# Shaping a nanobody against a VapC ribonuclease

A lone phenylalanine, set in a surface loop, is the only aromatic residue at this site on ribonuclease VapC from an unclassified Nocardioides. The rest of the site is mostly helical, with aliphatic side chains interspersed among polar and charged ones. The binder was a 112-residue nanobody, altered in rounds that each began from the best design so far, here called the template. Binding was never measured, and every structure and outcome below came from a predictive model.

The target sequence, which may be one domain of the protein: MKLYVDTSAVVKLIADEAESEALRDYLNGFDPGRIFSSELLVTEVRRAAMRNEIEQSLATEVLESISLFEMSSPLLQHAGLLPDPTLRGLDAIHLATALRHGAEVLVCYDSRLRTAAERQGLVTTAPA

The starting nanobody: EVQLVESGGGLVQAGGSLRLSCVASGITLFPGYQAWYRQPPGNERDWVATIRIIRTSYADSVKGRFTVSRDNAKNTLYLQMNSLEPEDTATYYCWDKHHDIWGQGTLVTVSS

Predicted complex (target, then binder):
């Protein structure tokens, strides 16, 4: 099973929140090569670590545990063309990456992104 | 003061269970990288289990019998040991990678 993780999920792995343990246990049930995301995650996680006063070495460690795909020009065009006029640009990049690389499940805590993904036929989860 | 303190060791019959605890003070274990090691009498220190941000991993000799976990609210690392064998007799140590610190160890003796 291939899992796409977005920023809302990955930040919970390095910022201690109510869902953090459930999320870690969920992800640990899958082989390392099954968890992937967009390279956009690098910027988002490092910015989130800075805002939360989390050491960048921890952001680096969590990013190294995830397979990251490039934001190619065709992918960015696909993201811009996704239906759903309420989908924000960064979320569209996450969704397009998940769809293009064959995600079976989106792991995400943002309701807007989860709704858009489900409309595209993608299963979503937010372990808690 | 920064320290790790193991507890929960003791004498147990083969087939029994123990849970080891490693309480951290002066540092926070979440979300980091910790491990359990063990040193059998007269032998070198061997890796047992690791807990990382996402992953847990185990030495082949303990897979399916031992479980590493962490309780972030208690700042405590655990090692649940089931189906203990005499070969599991050792002093068990916890280790935190980011701070490169070790506990003093807790002795586990498994009798046949």
């Amino acid at each position: 099973m291939k899992l796409y993780v977005d920023t809302s999920a990955v930040v919970k792995l390095i910022a201690d929140e109510a869902e953090s343990e459930a999320l870690r246990d969920y992800l640990n049930g899958f082989d390392p090569g099954r968890i992937f995301s967009s390279e956009l995650l690098v910027t988002e996680v490092r910015r989130a670590a800075m805002r939360n006063e989390i050491e960048q070495s921890l952001a680096t460690e969590v990013l190294e545990s995830i397979s990251l795909f490039e934001m190619s020009s065709p992918l960015l065009q696909h993201a811009g063309l996704l239906p759903d006029p309420t989908l924000r640009g960064l979320d569209a990049i996450h969704l397009a990456t998940a769809l293009r690389h064959g995600a079976e499940v989106l792991v995400c805590y943002d309701s807007r992104l989860r709704t858009a993904a489900e409309r595209q036929g993608l299963v979503t989860t937010a372990p808690a | 003061e920064v320290q790790l303190v193991e507890s929960g060791g003791g004498l147990v019959q083969a087939g029994g269970s123990l849970r080891l605890s490693c309480v951290a003070s002066g540092i926070t274990l979440f979300p980091g990288y910790q491990a359990w090691y063990r040193q059998p009498p007269g032998n070198e220190r061997d890796w047992v289990a690791t807990i990382r941000i996402i992953r847990t991993s185990y030495a082949d000799s303990v897979k399916g019998r031992f479980t590493v976990s962490r309780d972030n609210a208690k700042n405590t690392l655990y090692l649940q040991m089931n189906s203990l064998e005499p070969e599991d007799t050792a002093t068990y140590y916890c280790w935190d990678k980011h701070h490169d610190i070790w506990g003093q160890g807790t002795l586990v003796t498994v009798s046949s």

Residues are numbered sequentially along each chain, with no antibody numbering scheme. Both chains have a Phe30, so it pays to note which is meant.

## Where CDR1 and CDR2 meet the target

Round 1 made the substitution p.Arg55Val in CDR2. The nanobody's arginine had hydrogen bonded to the backbone of target Phe30 and rested against target Pro32. The variant came out far behind in the prediction. The model could not place it with confidence, perhaps because a short, branched valine could not reach the loop that arginine had touched.

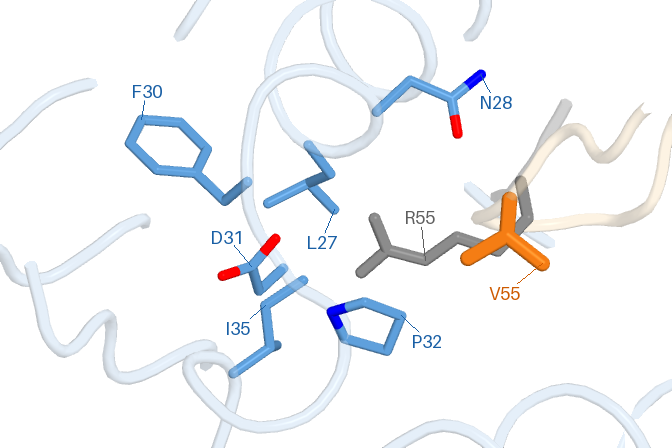
The p.Arg55Val substitution near target Asn28, Phe30 and Pro32, with the old side chain in gray, the new one in orange and target residues in blue. Each close-up shows one of several predicted models, with close polar atoms joined by dashes; the text follows the consensus of the predictions, so the two can differ.

The nanobody's own Phe30, in CDR1, lay against target Ile14, Ala15, Asp16 and Ser20. Round 2 changed it with p.Phe30His, which was computed to be unfavorable. No reliable pose emerged. Histidine keeps a flat ring, but a smaller and more polar one that probably covered this patch less well.

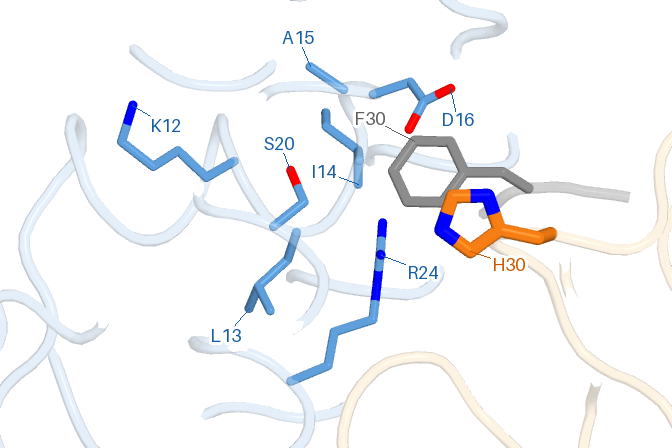
The p.Phe30His substitution beside target Ile14, Ala15, Asp16 and Ser20.

In round 3, p.Thr56Gly replaced a CDR2 threonine that hydrogen bonded to target Asn28 through both backbone and side chain. The result was far inferior by the score, and its placement was uncertain. Glycine has no hydroxyl to offer, and its flexibility may also have loosened the backbone bond.

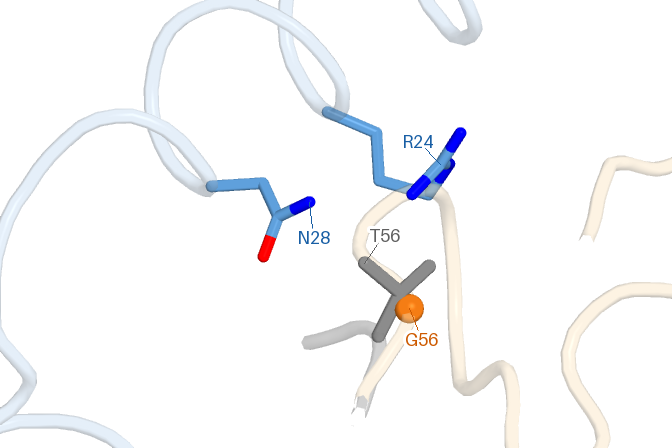
The p.Thr56Gly variant laid onto the template's pose, with target Arg24 and Asn28.

Round 4 tried p.Arg52Lys at a CDR2 arginine that formed a salt bridge with target Glu61. The two designs came out about level in the prediction, and the template was retained. Lysine only grazed target Arg24 and Glu61, suggesting that the original bridge had contributed little.

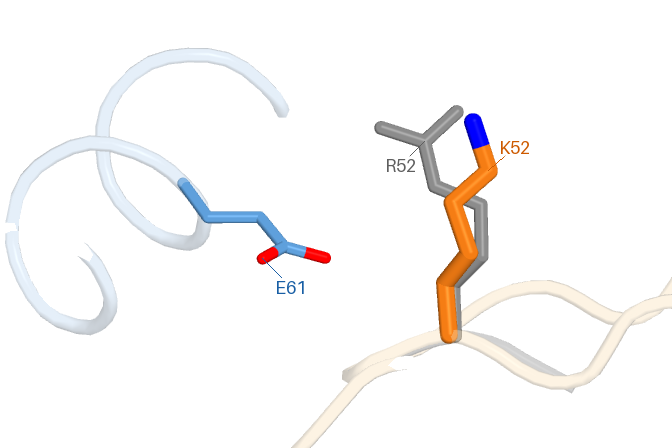
The p.Arg52Lys substitution near target Glu61.

Round 5 combined p.Phe30Tyr with p.Ile53Lys. The phenylalanine had covered the target stretch around Ile14, while the CDR2 isoleucine had nestled against target Leu13, Glu61 and Val62. The pair was computed to be strongly unfavorable and gave no dependable complex. An added hydroxyl might have crowded the first patch, or a charge might have been poorly tolerated in the second, but the effects could not be separated.

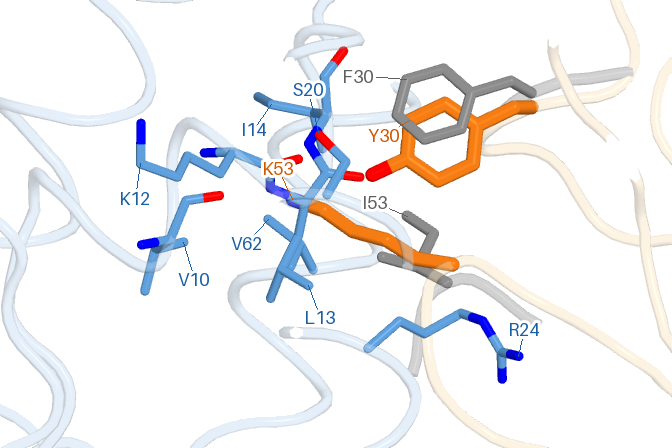
The p.Phe30Tyr and p.Ile53Lys variant laid onto the template's pose, near target Leu13, Ile14, Ser20 and Val62.

Round 6 introduced p.Phe30Leu alone, again replacing the ring that lay on target Ile14, Ala15, Asp16 and Ser20. By the score, it was greatly inferior, and the model settled on no clear pose. Since leucine is also hydrophobic, the patch apparently needed the size or flat shape of phenylalanine as well.

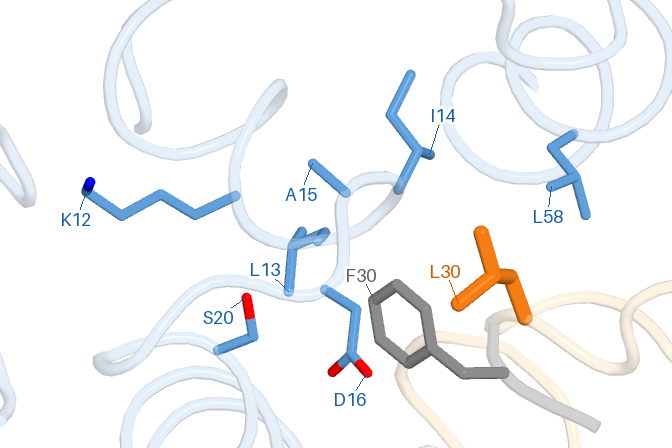
The p.Phe30Leu substitution among target Leu13, Ile14, Ala15, Asp16 and Ser20.

## Around target Leu58, Asn28 and Leu13

The nanobody's Gly32, in CDR1, only brushed target Leu58. Round 7 replaced it through p.Gly32Arg, and the variant came out ahead in the prediction, becoming the new template. Arginine formed a salt bridge with target Glu55 and lay along Leu58. Elsewhere, the nanobody's Arg55 gained a hydrogen bond to the backbone of target Asn28, and its framework Asn72 came to rest on target Glu21. Arginine probably suited position 32 because its hydrocarbon stem could cover a leucine while its charged tip reached an acid.

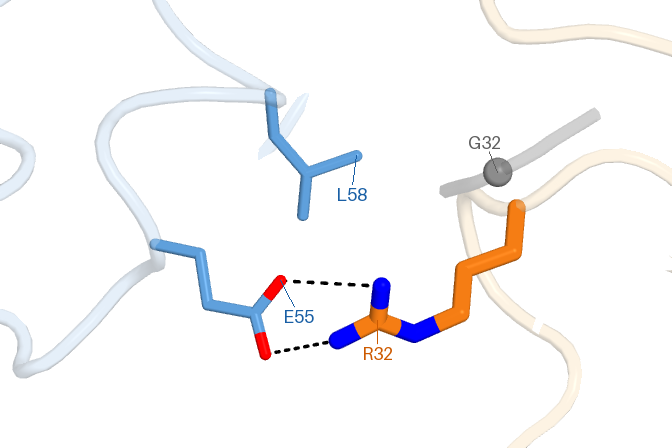
The p.Gly32Arg substitution with target Glu55 and Leu58.

Round 8 applied p.Thr56Gly to this template, in which threonine still made both hydrogen bonds to target Asn28. The substitution was again computed to be highly unfavorable, with no trustworthy pose. The added salt bridge in CDR1 evidently could not make up for the missing threonine.

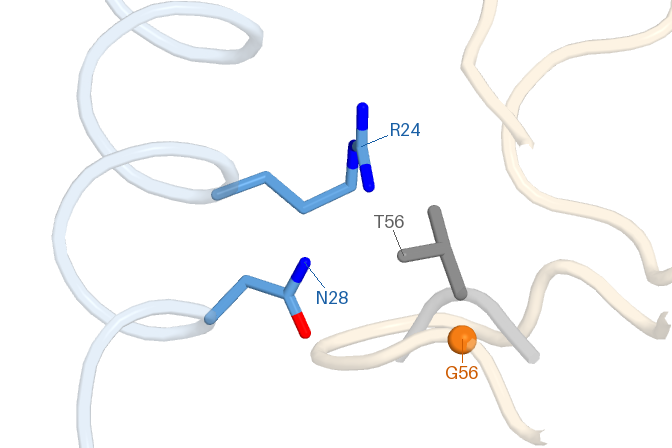
The p.Thr56Gly substitution beside target Arg24 and Asn28.

By round 9, the nanobody's Phe30 touched target Leu13 as well as Ile14, Ala15, Asp16 and Ser20. The substitution p.Phe30Arg came out well behind in the prediction. Although target Asp16 was a possible charge partner, no convincing complex formed. A flexible, charged chain was presumably a poor stand-in for a rigid, nonpolar ring.

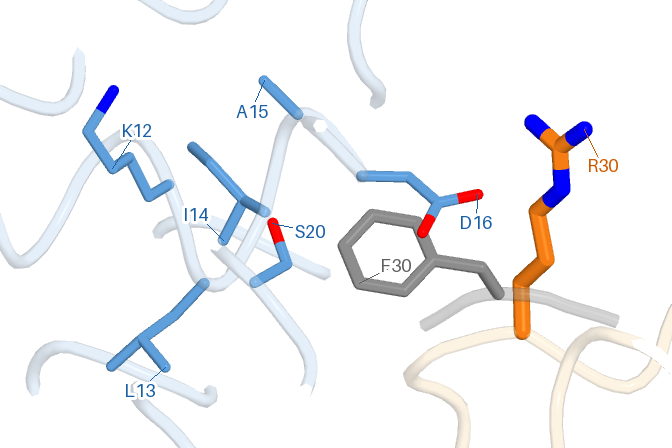
The p.Phe30Arg substitution near target Leu13, Ile14, Asp16 and Ser20.

Round 10 tested p.Ile53Tyr, where isoleucine had fitted against target Leu13, Glu61 and Val62. This design was inferior by the score, and by a wide margin. Its position on the target was unresolved. Tyrosine may have been too bulky, and together with the earlier lysine variant it hinted at a preference for a compact, nonpolar residue.

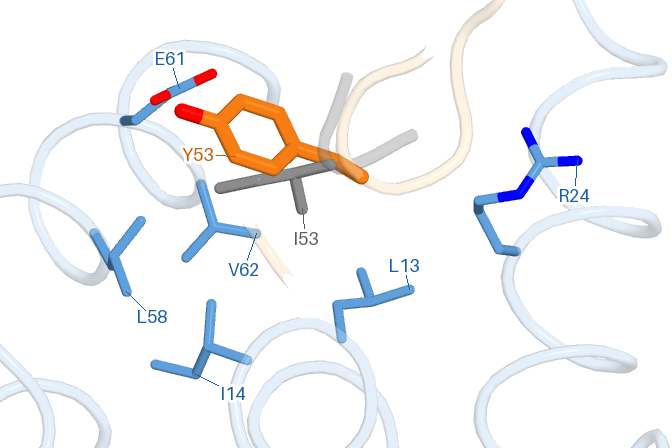
The p.Ile53Tyr variant laid onto the template's pose, with target Leu13, Leu58, Glu61 and Val62.

## CDR2 and the target surface from Leu27 to Ile35

Round 11 made p.Arg55Trp. In the template, this arginine hydrogen bonded to the backbones of target Asn28 and Phe30 and leaned on Pro32. The substitution was computed to be favorable and was carried forward. Tryptophan kept a hydrogen bond to the target Phe30 backbone and spread across Asn28, Pro32, Ile35 and Ser65. Like arginine, it has reach and a hydrogen bond donor, but its broad indole ring probably filled this surface better. The gain came even though framework Arg70 now sat close to the like charge of target Arg24.

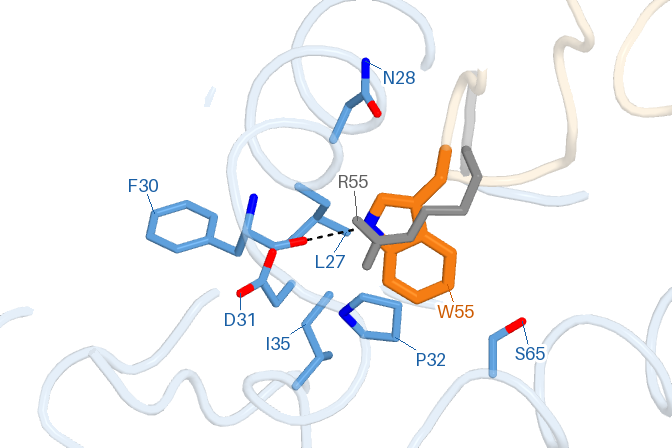
The p.Arg55Trp substitution among target Asn28, Phe30, Pro32, Ile35 and Ser65.

In round 12, p.Trp55Thr exchanged that indole, with its backbone hydrogen bond and its packing around target Pro32 and Ile35, for threonine. The prediction put the variant far behind, and it could not be placed reliably. Threonine can donate a hydrogen bond but is short and branched like valine, so reach seemed to be what both lacked.

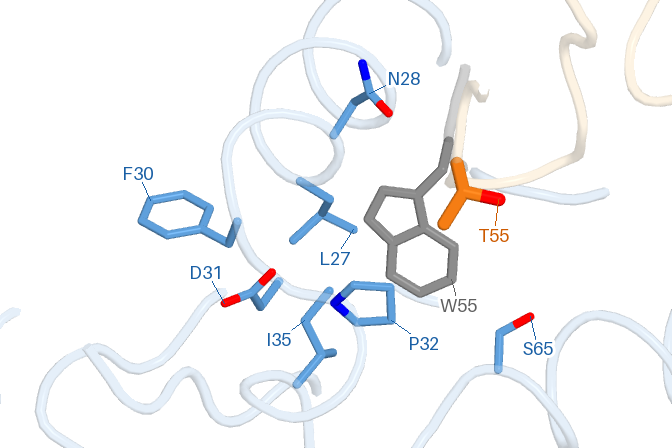
The p.Trp55Thr substitution facing target Asn28, Phe30, Pro32 and Ile35.

Next door in CDR2, Ile54 pressed against target Leu13 and Leu27, while its backbone hydrogen bonded to target Arg24. Round 13 tried p.Ile54Asn, which proved far inferior by the score. The model found no convincing arrangement. Asparagine is close to isoleucine in size, but setting its amide against two leucines would likely cost it water contacts with little in return.

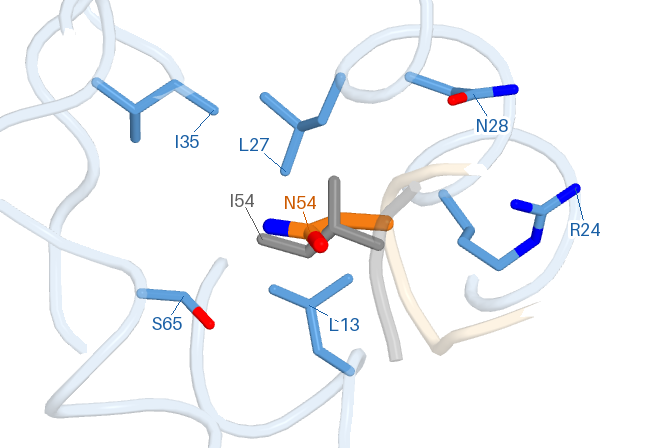
The p.Ile54Asn variant laid onto the template's pose, with target Leu13, Arg24 and Leu27.

Round 14 put p.Ile54Gln at the same spot, where isoleucine had met target Leu13, Leu27 and Arg24. It too was computed to be very unfavorable and left the pose in doubt. An extra methylene did not help, which pointed to polarity as the problem shared by the two amides.

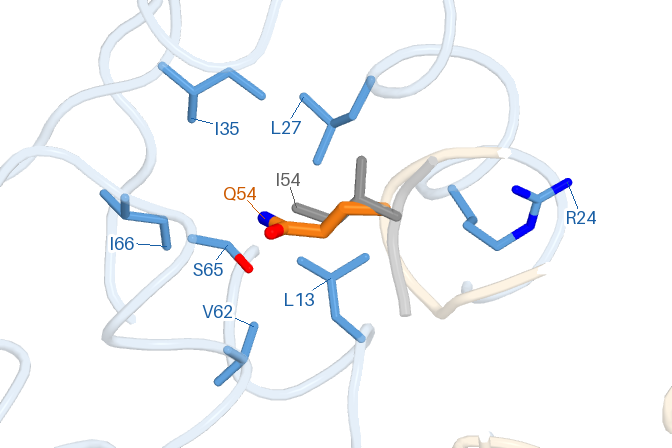
The p.Ile54Gln variant laid onto the template's pose, near target Leu13, Leu27, Ile35 and Val62.

## The charged residues of the interface

Round 15 introduced p.Arg32Lys, replacing the arginine that paired with target Glu55 and lay on Leu58. It came out behind in the prediction. Lysine kept both contacts, and the nanobody's Arg52 even regained a salt bridge with target Glu61, so the contacts did not explain the decline. Arginine's broader charged group may simply have held the acid better.

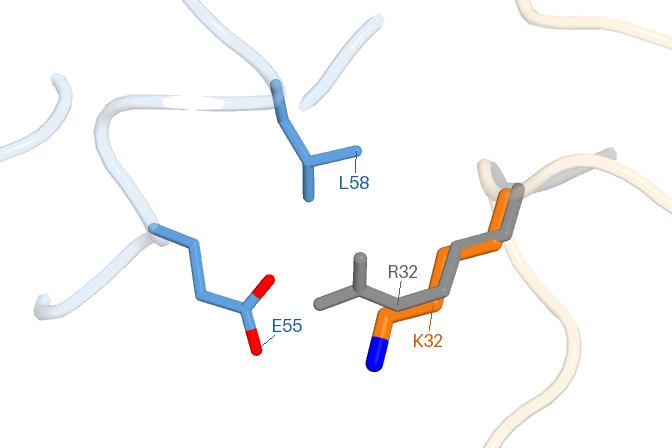
The p.Arg32Lys substitution with target Glu55 and Leu58.

With p.Arg32Phe, round 16 offered an aromatic ring in place of the same arginine on target Glu55 and Leu58. By the score, the variant was much inferior. Phenylalanine made only glancing contact with either residue. It could form no salt bridge and apparently gained little packing to compensate.

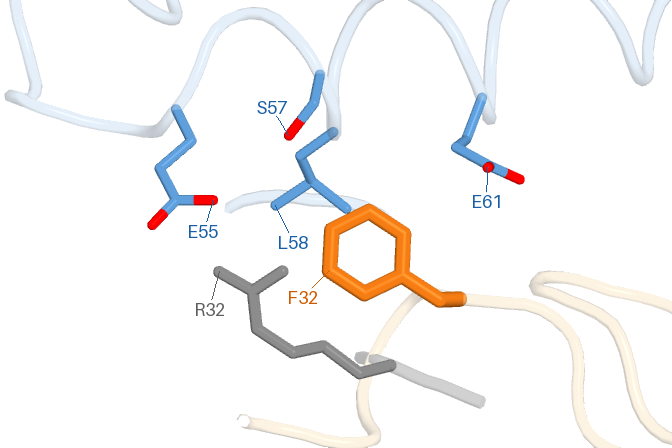
The p.Arg32Phe substitution near target Glu55, Ser57, Leu58 and Glu61.

Round 17 paired p.Arg52Glu with p.His99Arg. In the template, Arg52 only skimmed target Arg24, and His99, in CDR3, had no persistent contact with the target. Together the substitutions were computed to be favorable, and both entered the template. Glu52 still only skimmed target Arg24, and Arg99 made no lasting contact, but the nanobody's Arg32 gained a second salt bridge, to target Glu61. Reversing the charge at position 52 may have eased repulsion from target Arg24 or left Glu61 free for Arg32. Neither substitution was tested alone, so the credit could not be assigned.

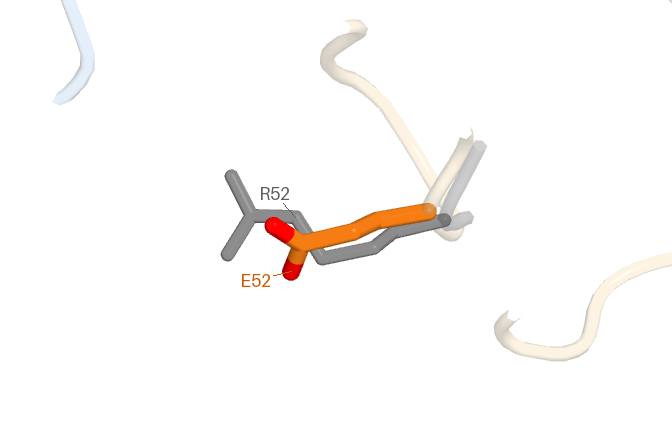
The p.Arg52Glu substitution, with no target residue close enough to be drawn.

## CDR1 against target Leu13 and Ile14

Round 18 joined p.Phe30Leu to p.Ile51Ser. The phenylalanine had covered target Leu13 through Asp16 along with Ser20, and the CDR2 isoleucine had rested on target Arg24. This combination came out a long way behind in the prediction. Leucine only brushed target Leu58, and serine held no regular contact. The nanobody's Pro31 moved from target Ile14 and Leu58 onto Arg24, and its Ile54 lost the backbone bond to that arginine. CDR1 seemed to have slipped out of place. Because p.Phe30Leu had already fared badly alone, the serine's share was unclear.

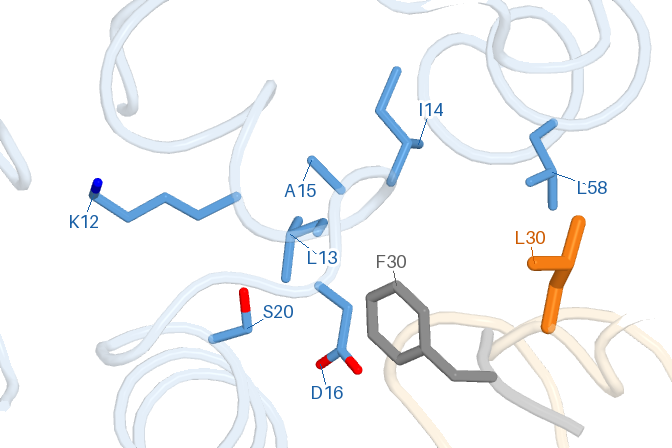
The p.Phe30Leu substitution with target Leu13, Ile14, Asp16, Ser20 and Leu58.

Round 19 tested p.Pro31Asn at the CDR1 proline that sat against target Ile14 and Leu58. It was computed to be heavily unfavorable. Asparagine hydrogen bonded to the backbone of target Leu13, and the nanobody's Ile53 picked up target Leu58. However, the nanobody's Ile51 left target Arg24, and its Asn72 lost both a hydrogen bond and packing with target Asp16. One new hydrogen bond probably could not replace proline's nonpolar contacts and its restraint on the loop.

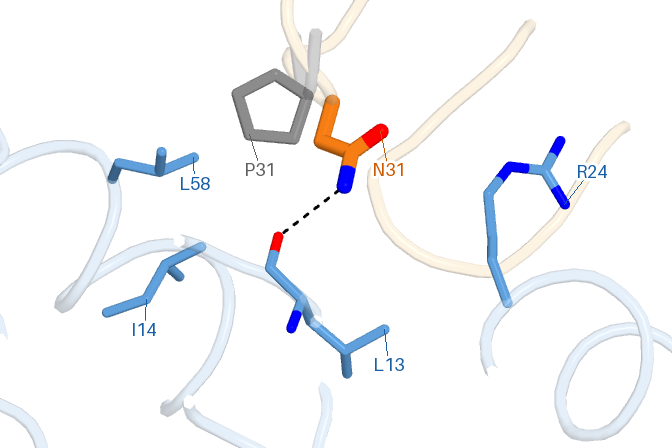
The p.Pro31Asn substitution near target Leu13, Ile14, Arg24 and Leu58.

## The whole interface

The best design was the template from round 17, carrying p.Gly32Arg, p.Arg52Glu, p.Arg55Trp and p.His99Arg. It came out far ahead of the starting nanobody in the prediction, and its interface was modelled with confidence.

Its sequence: EVQLVESGGGLVQAGGSLRLSCVASGITLFPRYQAWYRQPPGNERDWVATIEIIWTSYADSVKGRFTVSRDNAKNTLYLQMNSLEPEDTATYYCWDKHRDIWGQGTLVTVSS

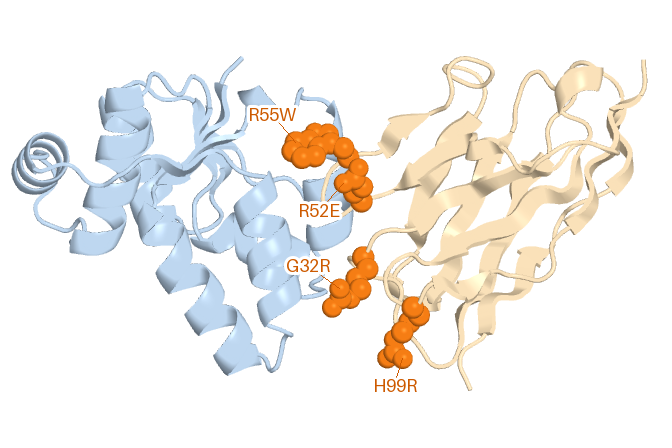
The whole final complex, with the target in pale blue, the nanobody in pale orange and the side chains that differ from the start as orange spheres.

The predictions favor an interface carried by nanobody positions 30 to 32 and 53 to 56. In CDR1, they favor phenylalanine at 30 over target Leu13 to Asp16, proline at 31 against Ile14 and Leu58, and arginine at 32 to reach Glu55 and Glu61. In CDR2, they favor isoleucines at 53 and 54 against target Val62, Leu13 and Leu27. Position 55 does best with tryptophan, a large side chain that covers target Pro32 and Ile35 while bonding to the Phe30 backbone, and position 56 with threonine, which bonds to target Asn28. Glu52 and Arg99 are supported only as a pair.

The same predictions argue against amides at 31 or 54, tyrosine at 53, short branched residues at 55 and glycine at 56. They also discourage near matches, since neither histidine nor leucine stood in for the nanobody's Phe30, and lysine fell short of its Arg32.